Side-chain edits to a minibinder against a bacterial cupin domain-containing protein

Target, the cupin domain-containing protein: SGADRISHPHPPGSVEHIIVTQGRARVGLTSAPEELGEGDYICYPADQEHVFQALEPDTQALLIAEQN

Starting design, an 86-residue minibinder: SIKEIPITNADGDDRLKDITAYQQDGEITVTRAEGMRVRSIRLVDGRIIVILDAYDYDLDEPFWVLIVVDADGNITVRELSEEELQ

The site lay mostly on the target's β-strands. Strand 2 of the binder ran alongside one of them, with I28 and V30 making backbone hydrogen bonds to target A61, L63 and A65. From binder strands 3 and 4, V38, I41, I48 and V50 covered a largely nonpolar face formed by target H17, I19, T21, Y41, L62 and I64. At one end of the paired strands, binder Q24 and E27 met target R5 and F52, respectively. At the other, binder R32 lay against target E66 and Q67.

All structures and outcomes here were computed, so stronger and weaker describe the predicted quality of the interface, untested by experiment. Each edit was made to the binder and judged against the template, meaning the best design up to that point.

Step 1 was V50K, on strand 4, where the valine rested against target I64. Predicted binding was weaker, and the starting design remained the template. The variant could not be placed reliably on the target, so its contacts were unknown. A charged amine was probably a poor substitute for a small nonpolar group next to an isoleucine.

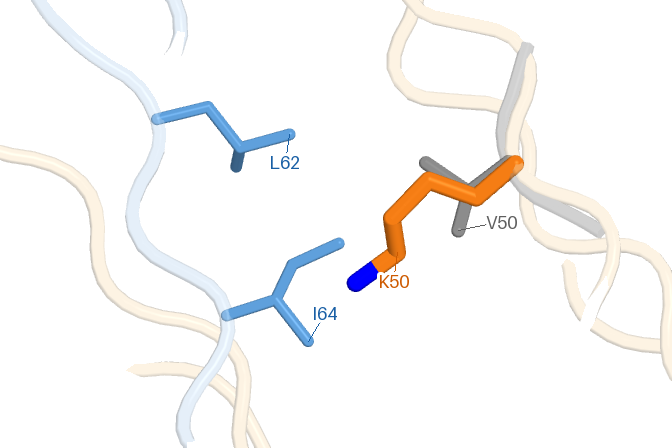
V50K overlaid on the template's pose, with the old side chain in gray, the new one in orange, and target L62 and I64 in blue. Here and below, any dashes link polar atoms that lie close in one sampled model; the text follows the consensus of the predictions, so the two can differ.

Step 2, D25H, changed a loop aspartate that only grazed target A3. Predicted binding stayed about the same, and the edit was not kept. The histidine lay against target R5 and hydrogen-bonded to it. Meanwhile, binder I28 lost its packing with target L62, and binder R32 lost its contact with target E66 and its hydrogen bond to the Q67 backbone. The gains and losses may have cancelled.

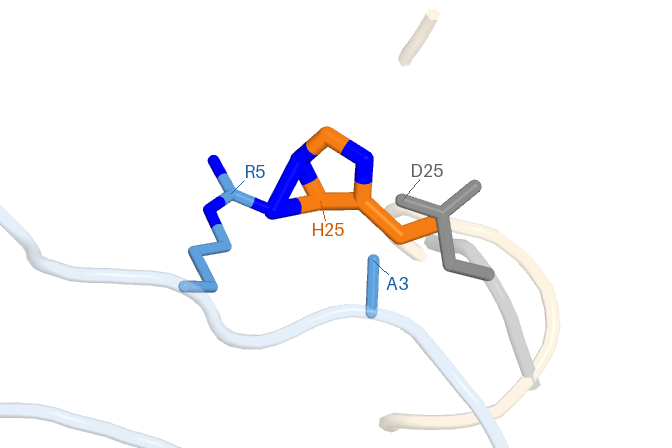
D25H beside target A3 and R5.

Step 3 made V38R on strand 3. The valine side chain sat against target H17, I64 and E66, and its backbone hydrogen-bonded to that glutamate. The result was far weaker predicted binding, so valine stayed. No dependable bound arrangement emerged. Although arginine could in principle pair with target E66, its length and charge likely did not suit the partly nonpolar space that valine filled.

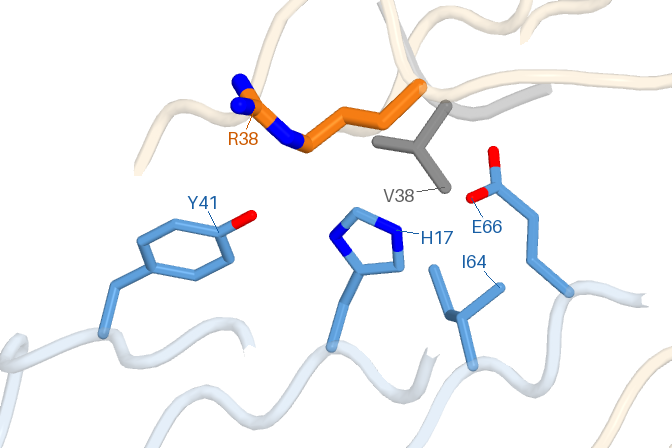
V38R overlaid on the template's pose, with target H17, Y41, I64 and E66.

In step 4, V38N replaced the same valine, in contact with target H17, I64 and E66, with a residue of similar size. Binding was predicted to weaken, and the edit was dropped. The model of the complex was too uncertain to give contacts. Since asparagine adds little bulk, its polarity or the loss of valine's strand-favoring branched shape seemed the likelier cause.

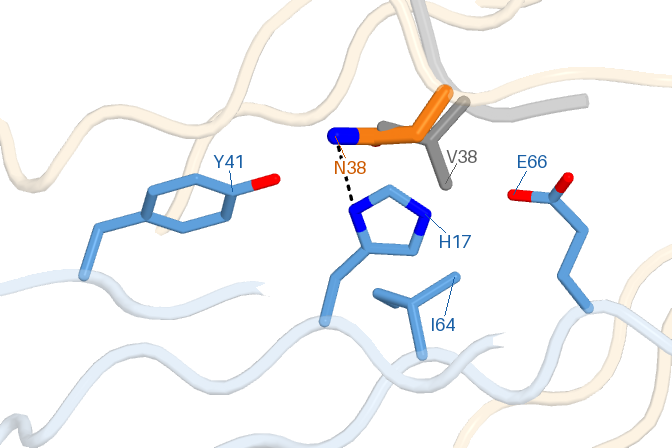
V38N with target H17, Y41, I64 and E66.

Step 5 was E27N, on strand 2, where the glutamate leaned on target F52. Predicted binding was essentially unchanged, and the template kept its glutamate. The asparagine held the contact with target F52 and added a hydrogen bond to the backbone of target A61. Such a bond may bring little net benefit when both partners could otherwise bond to water.

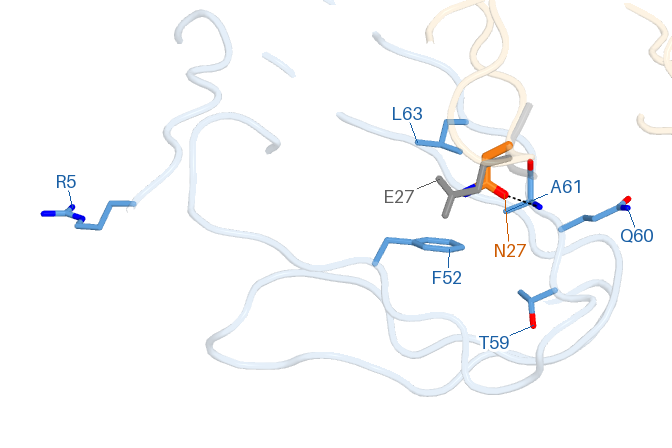
E27N near target R5, F52, A61 and L63.

Step 6, V38Y, put an aromatic ring where valine had met target H17, I64 and E66. This gave weaker predicted binding and was set aside. The variant had no trustworthy position on the target. Tyrosine offers plenty of nonpolar surface, but its large, rigid ring probably could not fit the same space.

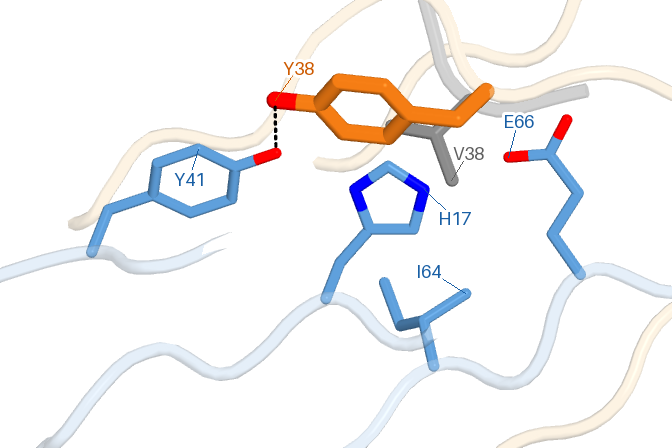
V38Y among target H17, Y41, I64 and E66.

Step 7 exchanged that valine, still next to target H17, I64 and E66, for lysine in V38K. Predicted binding came out weaker, leaving the template as it was. The binding geometry could not be determined with confidence. As with arginine, any attraction to target E66 apparently failed to make up for losing a compact nonpolar side chain.

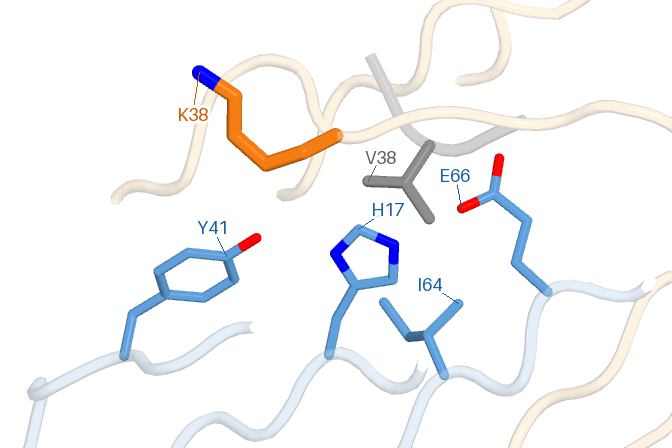
V38K alongside target H17, Y41, I64 and E66.

Step 8 was D25R, at the loop aspartate that lightly brushed target A3. It made no appreciable difference to predicted binding and was not carried forward. The arginine lay along target R5, and the contacts of strand 2 shifted. Binder I28 gained target F52 but lost its packing with L62 and its backbone bond to L63. Binder T29 traded its packing against target L63 for backbone bonds to A61 and L63. Together with D25H, this suggested that reaching target R5 from here offered little overall.

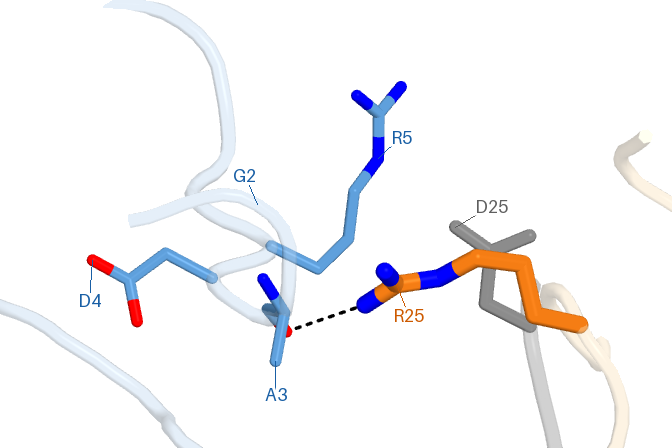
D25R beside target G2, A3, D4 and R5.

Step 9 made I41M on strand 3, where the isoleucine touched target H17, I19, Y41 and I64. Predicted binding was stronger, and this variant became the template. Methionine kept all of those neighbors and also reached target L62. Its longer, more flexible side chain probably filled the nonpolar face more completely without bringing in a charge.

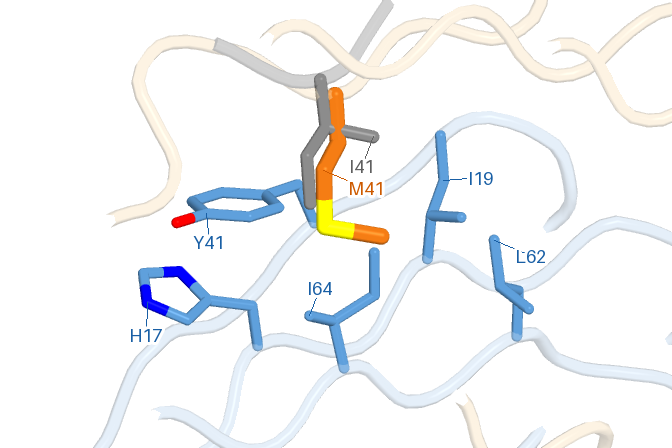
I41M with target H17, I19, Y41, L62 and I64.

Step 10, R37I, replaced a strand 3 arginine that formed a salt bridge with target E66 in the new template. Predicted binding became much weaker, so the arginine was retained. Isoleucine made only glancing contact with target E66 and N68. The lost charge pair was the likely reason, as a short hydrocarbon side chain has nothing comparable to offer a carboxylate.

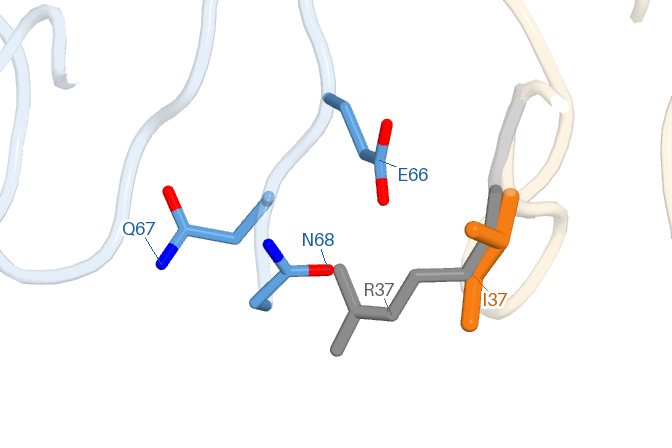
R37I near target E66, Q67 and N68.

Step 11 was T31W, at a strand 2 threonine that scarcely reached target A65. The variant had weaker predicted binding and was not kept. The tryptophan lay against target L62 and I64 and made backbone bonds to L63 and A65. Binder Y22 gained a hydrogen bond to target H8, while binder Q24 and V30 picked up target I6 and L63, respectively. Binder V38 lost its packing with target E66, as did binder L43 with target T21. These contacts did not readily explain the result, though accommodating the large ring may have strained the fit.

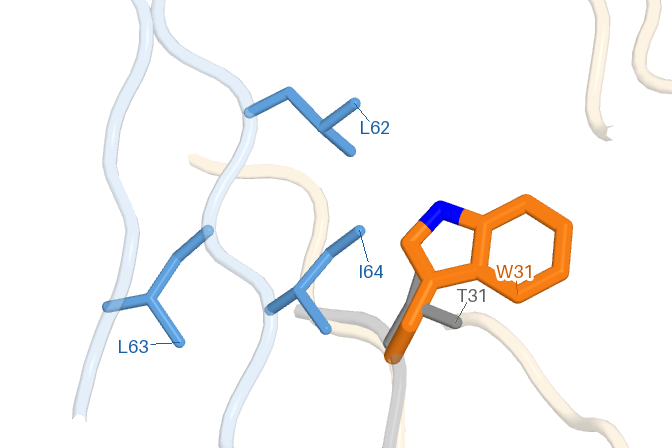
T31W beside target L62, L63 and I64.

In step 12, T29E altered another strand 2 threonine, which in this template had only faint contact with target L63. Predicted binding weakened, and threonine stayed. The glutamate rested more fully against target L63, so lost contact was no explanation. Placing a charge beside a leucine, or removing a β-branched residue from the paired strand, may have outweighed the extra packing.

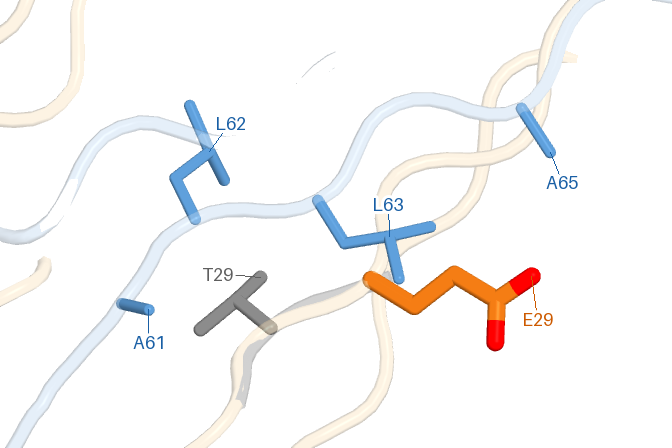
T29E with target A61, L62, L63 and A65.

Step 13 applied V38N to the template carrying I41M. Here too, the valine touched target H17, I64 and E66, with a backbone hydrogen bond to the glutamate. Predicted binding was again weaker, and the edit was discarded. This time the contacts could be read: asparagine lay against target H17 and hydrogen-bonded to it, but no longer engaged I64 or E66. The new polar bond apparently could not replace what valine had provided.

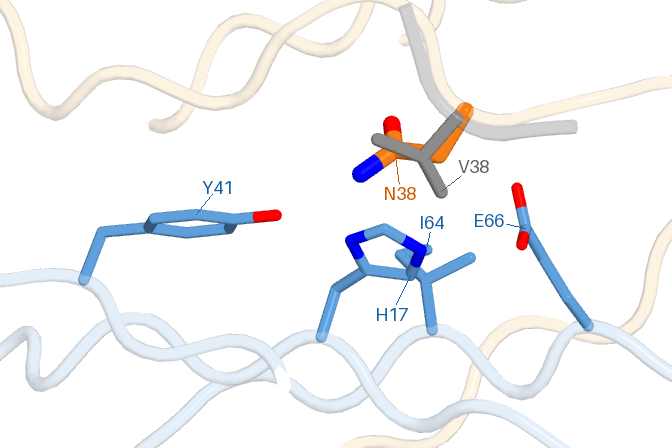
V38N shown with target H17, Y41, I64 and E66.

Step 14, T31D, changed the threonine that just skimmed target A65. Weaker predicted binding followed, and the template was unchanged. The aspartate found no consistent partner on the target, and binder V38 lost its packing against target E66. With both a large aromatic and a small acid faring worse here, threonine's contribution may have been its preference for strand geometry.

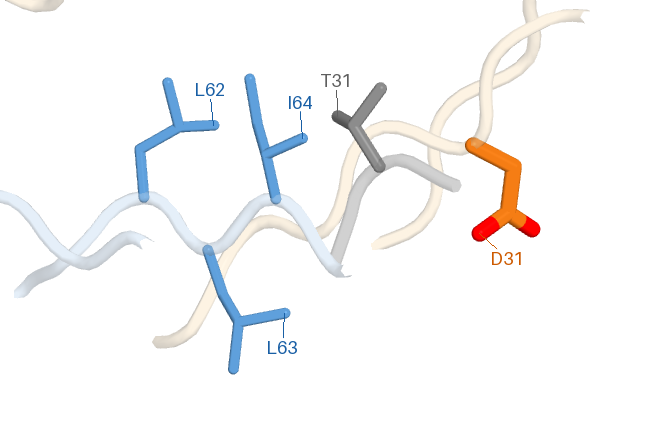
T31D near target L62, L63 and I64.

Step 15 made I48M on strand 4, where the isoleucine sat against target T21 and L62. Binding was predicted to be weaker, so isoleucine remained. Methionine kept those contacts and added target I19, while binder L43 lost touch with target G39. The substitution that had helped at binder position 41 did not transfer, perhaps because this position benefited more from a stiff, branched side chain than from reach.

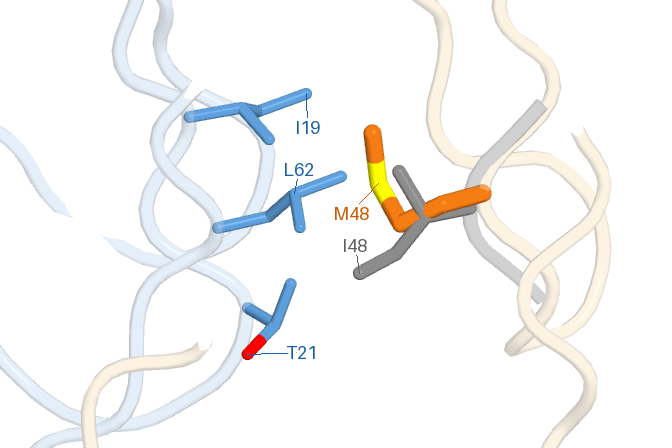
I48M beside target I19, T21 and L62.

Step 16 was R32L, in the loop after strand 2. In this template the arginine made only marginal contact with target A65 and Q67. Predicted binding was far stronger, and the edit joined I41M in the template. Leucine settled against target I64 and E66, and its backbone hydrogen-bonded to the backbone of target A65 and to Q67. Binder T31 also gained contact with target Q67, although packing was lost between binder V38 and target E66 and between binder V50 and target I64. Leucine likely helped by covering nonpolar surface while letting the backbone pairing extend into the loop.

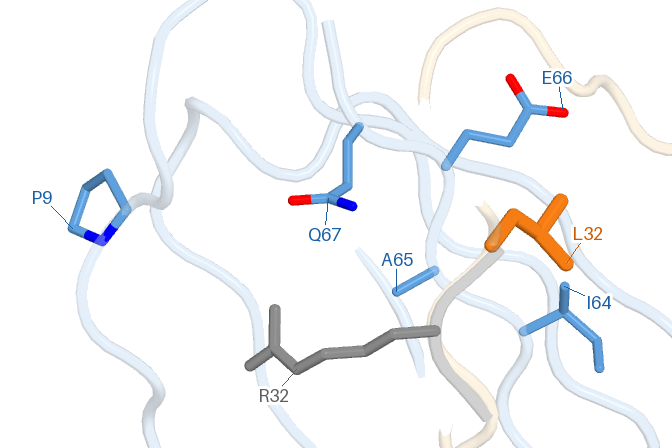
R32L with target P9, I64, A65, E66 and Q67.

Step 17, E27V, replaced the strand 2 glutamate, which now formed a salt bridge with target R5. Predicted binding grew stronger, and the edit was kept. Valine gave up the charge pair and lay against target F52, while binder L43 lost its contacts with target T21 and G39. A nonpolar, β-branched residue probably suited both the aromatic ring and the strand, advantages that the polar asparagine tried on the starting design had lacked.

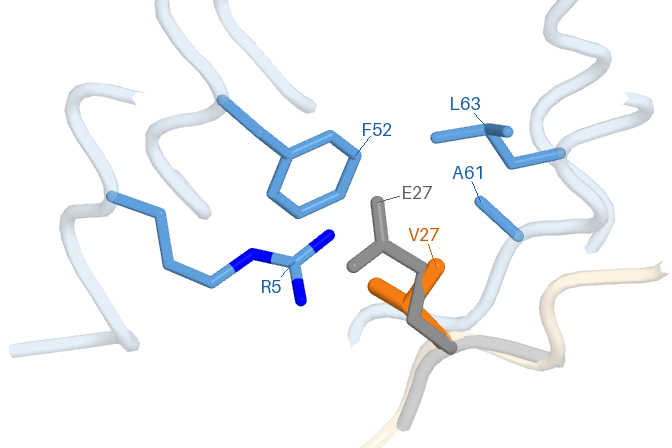
E27V near target R5, F52, A61 and L63.

The best design overall carried E27V, R32L and I41M. Its predicted binding was far stronger than that of the start, and its interface was modelled with confidence.

Final design: SIKEIPITNADGDDRLKDITAYQQDGVITVTLAEGMRVRSMRLVDGRIIVILDAYDYDLDEPFWVLIVVDADGNITVRELSEEELQ

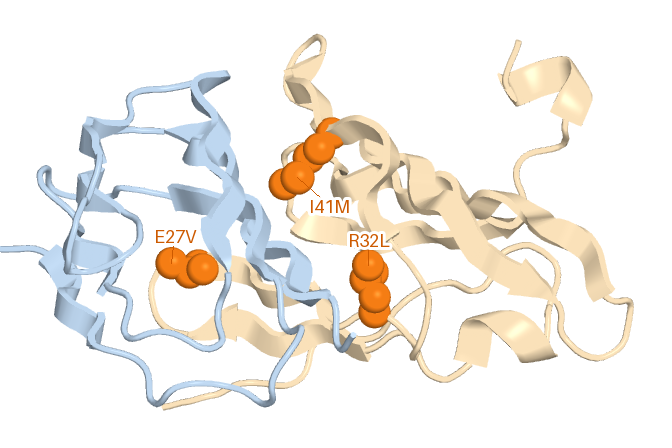
The whole final complex, with the target in pale blue, the binder in pale orange, and the side chains changed by E27V, R32L and I41M as orange spheres.

Against this target, the predictions favored a binder that paired its backbone with the target's A61 to A65 stretch, here through G26, I28, V30 and L32. Along that segment they favored valine at binder position 27 against target F52, leucine at 32 against target I64 and E66, and threonine over the alternatives tried at 29 and 31. Over the target's nonpolar face, each binder position called for its own shape: a compact valine at 38 by target H17 and I64, a flexible methionine at 41 reaching to target L62, and a branched isoleucine at 48 by target I19, T21 and L62.

The charge that seemed most worth keeping was binder R37, next to target E66, though in the final model they were in contact without a clear salt bridge. Reaching for target R5 from binder position 25 brought no net gain. The predictions disfavored charged, polar or bulky replacements at binder position 38, lysine at 50, acidic residues at 29 or 31, and tryptophan at 31. Added contacts alone were a poor guide, and the favored side chains were those whose shape and polarity appeared to suit both the target surface and their own backbone.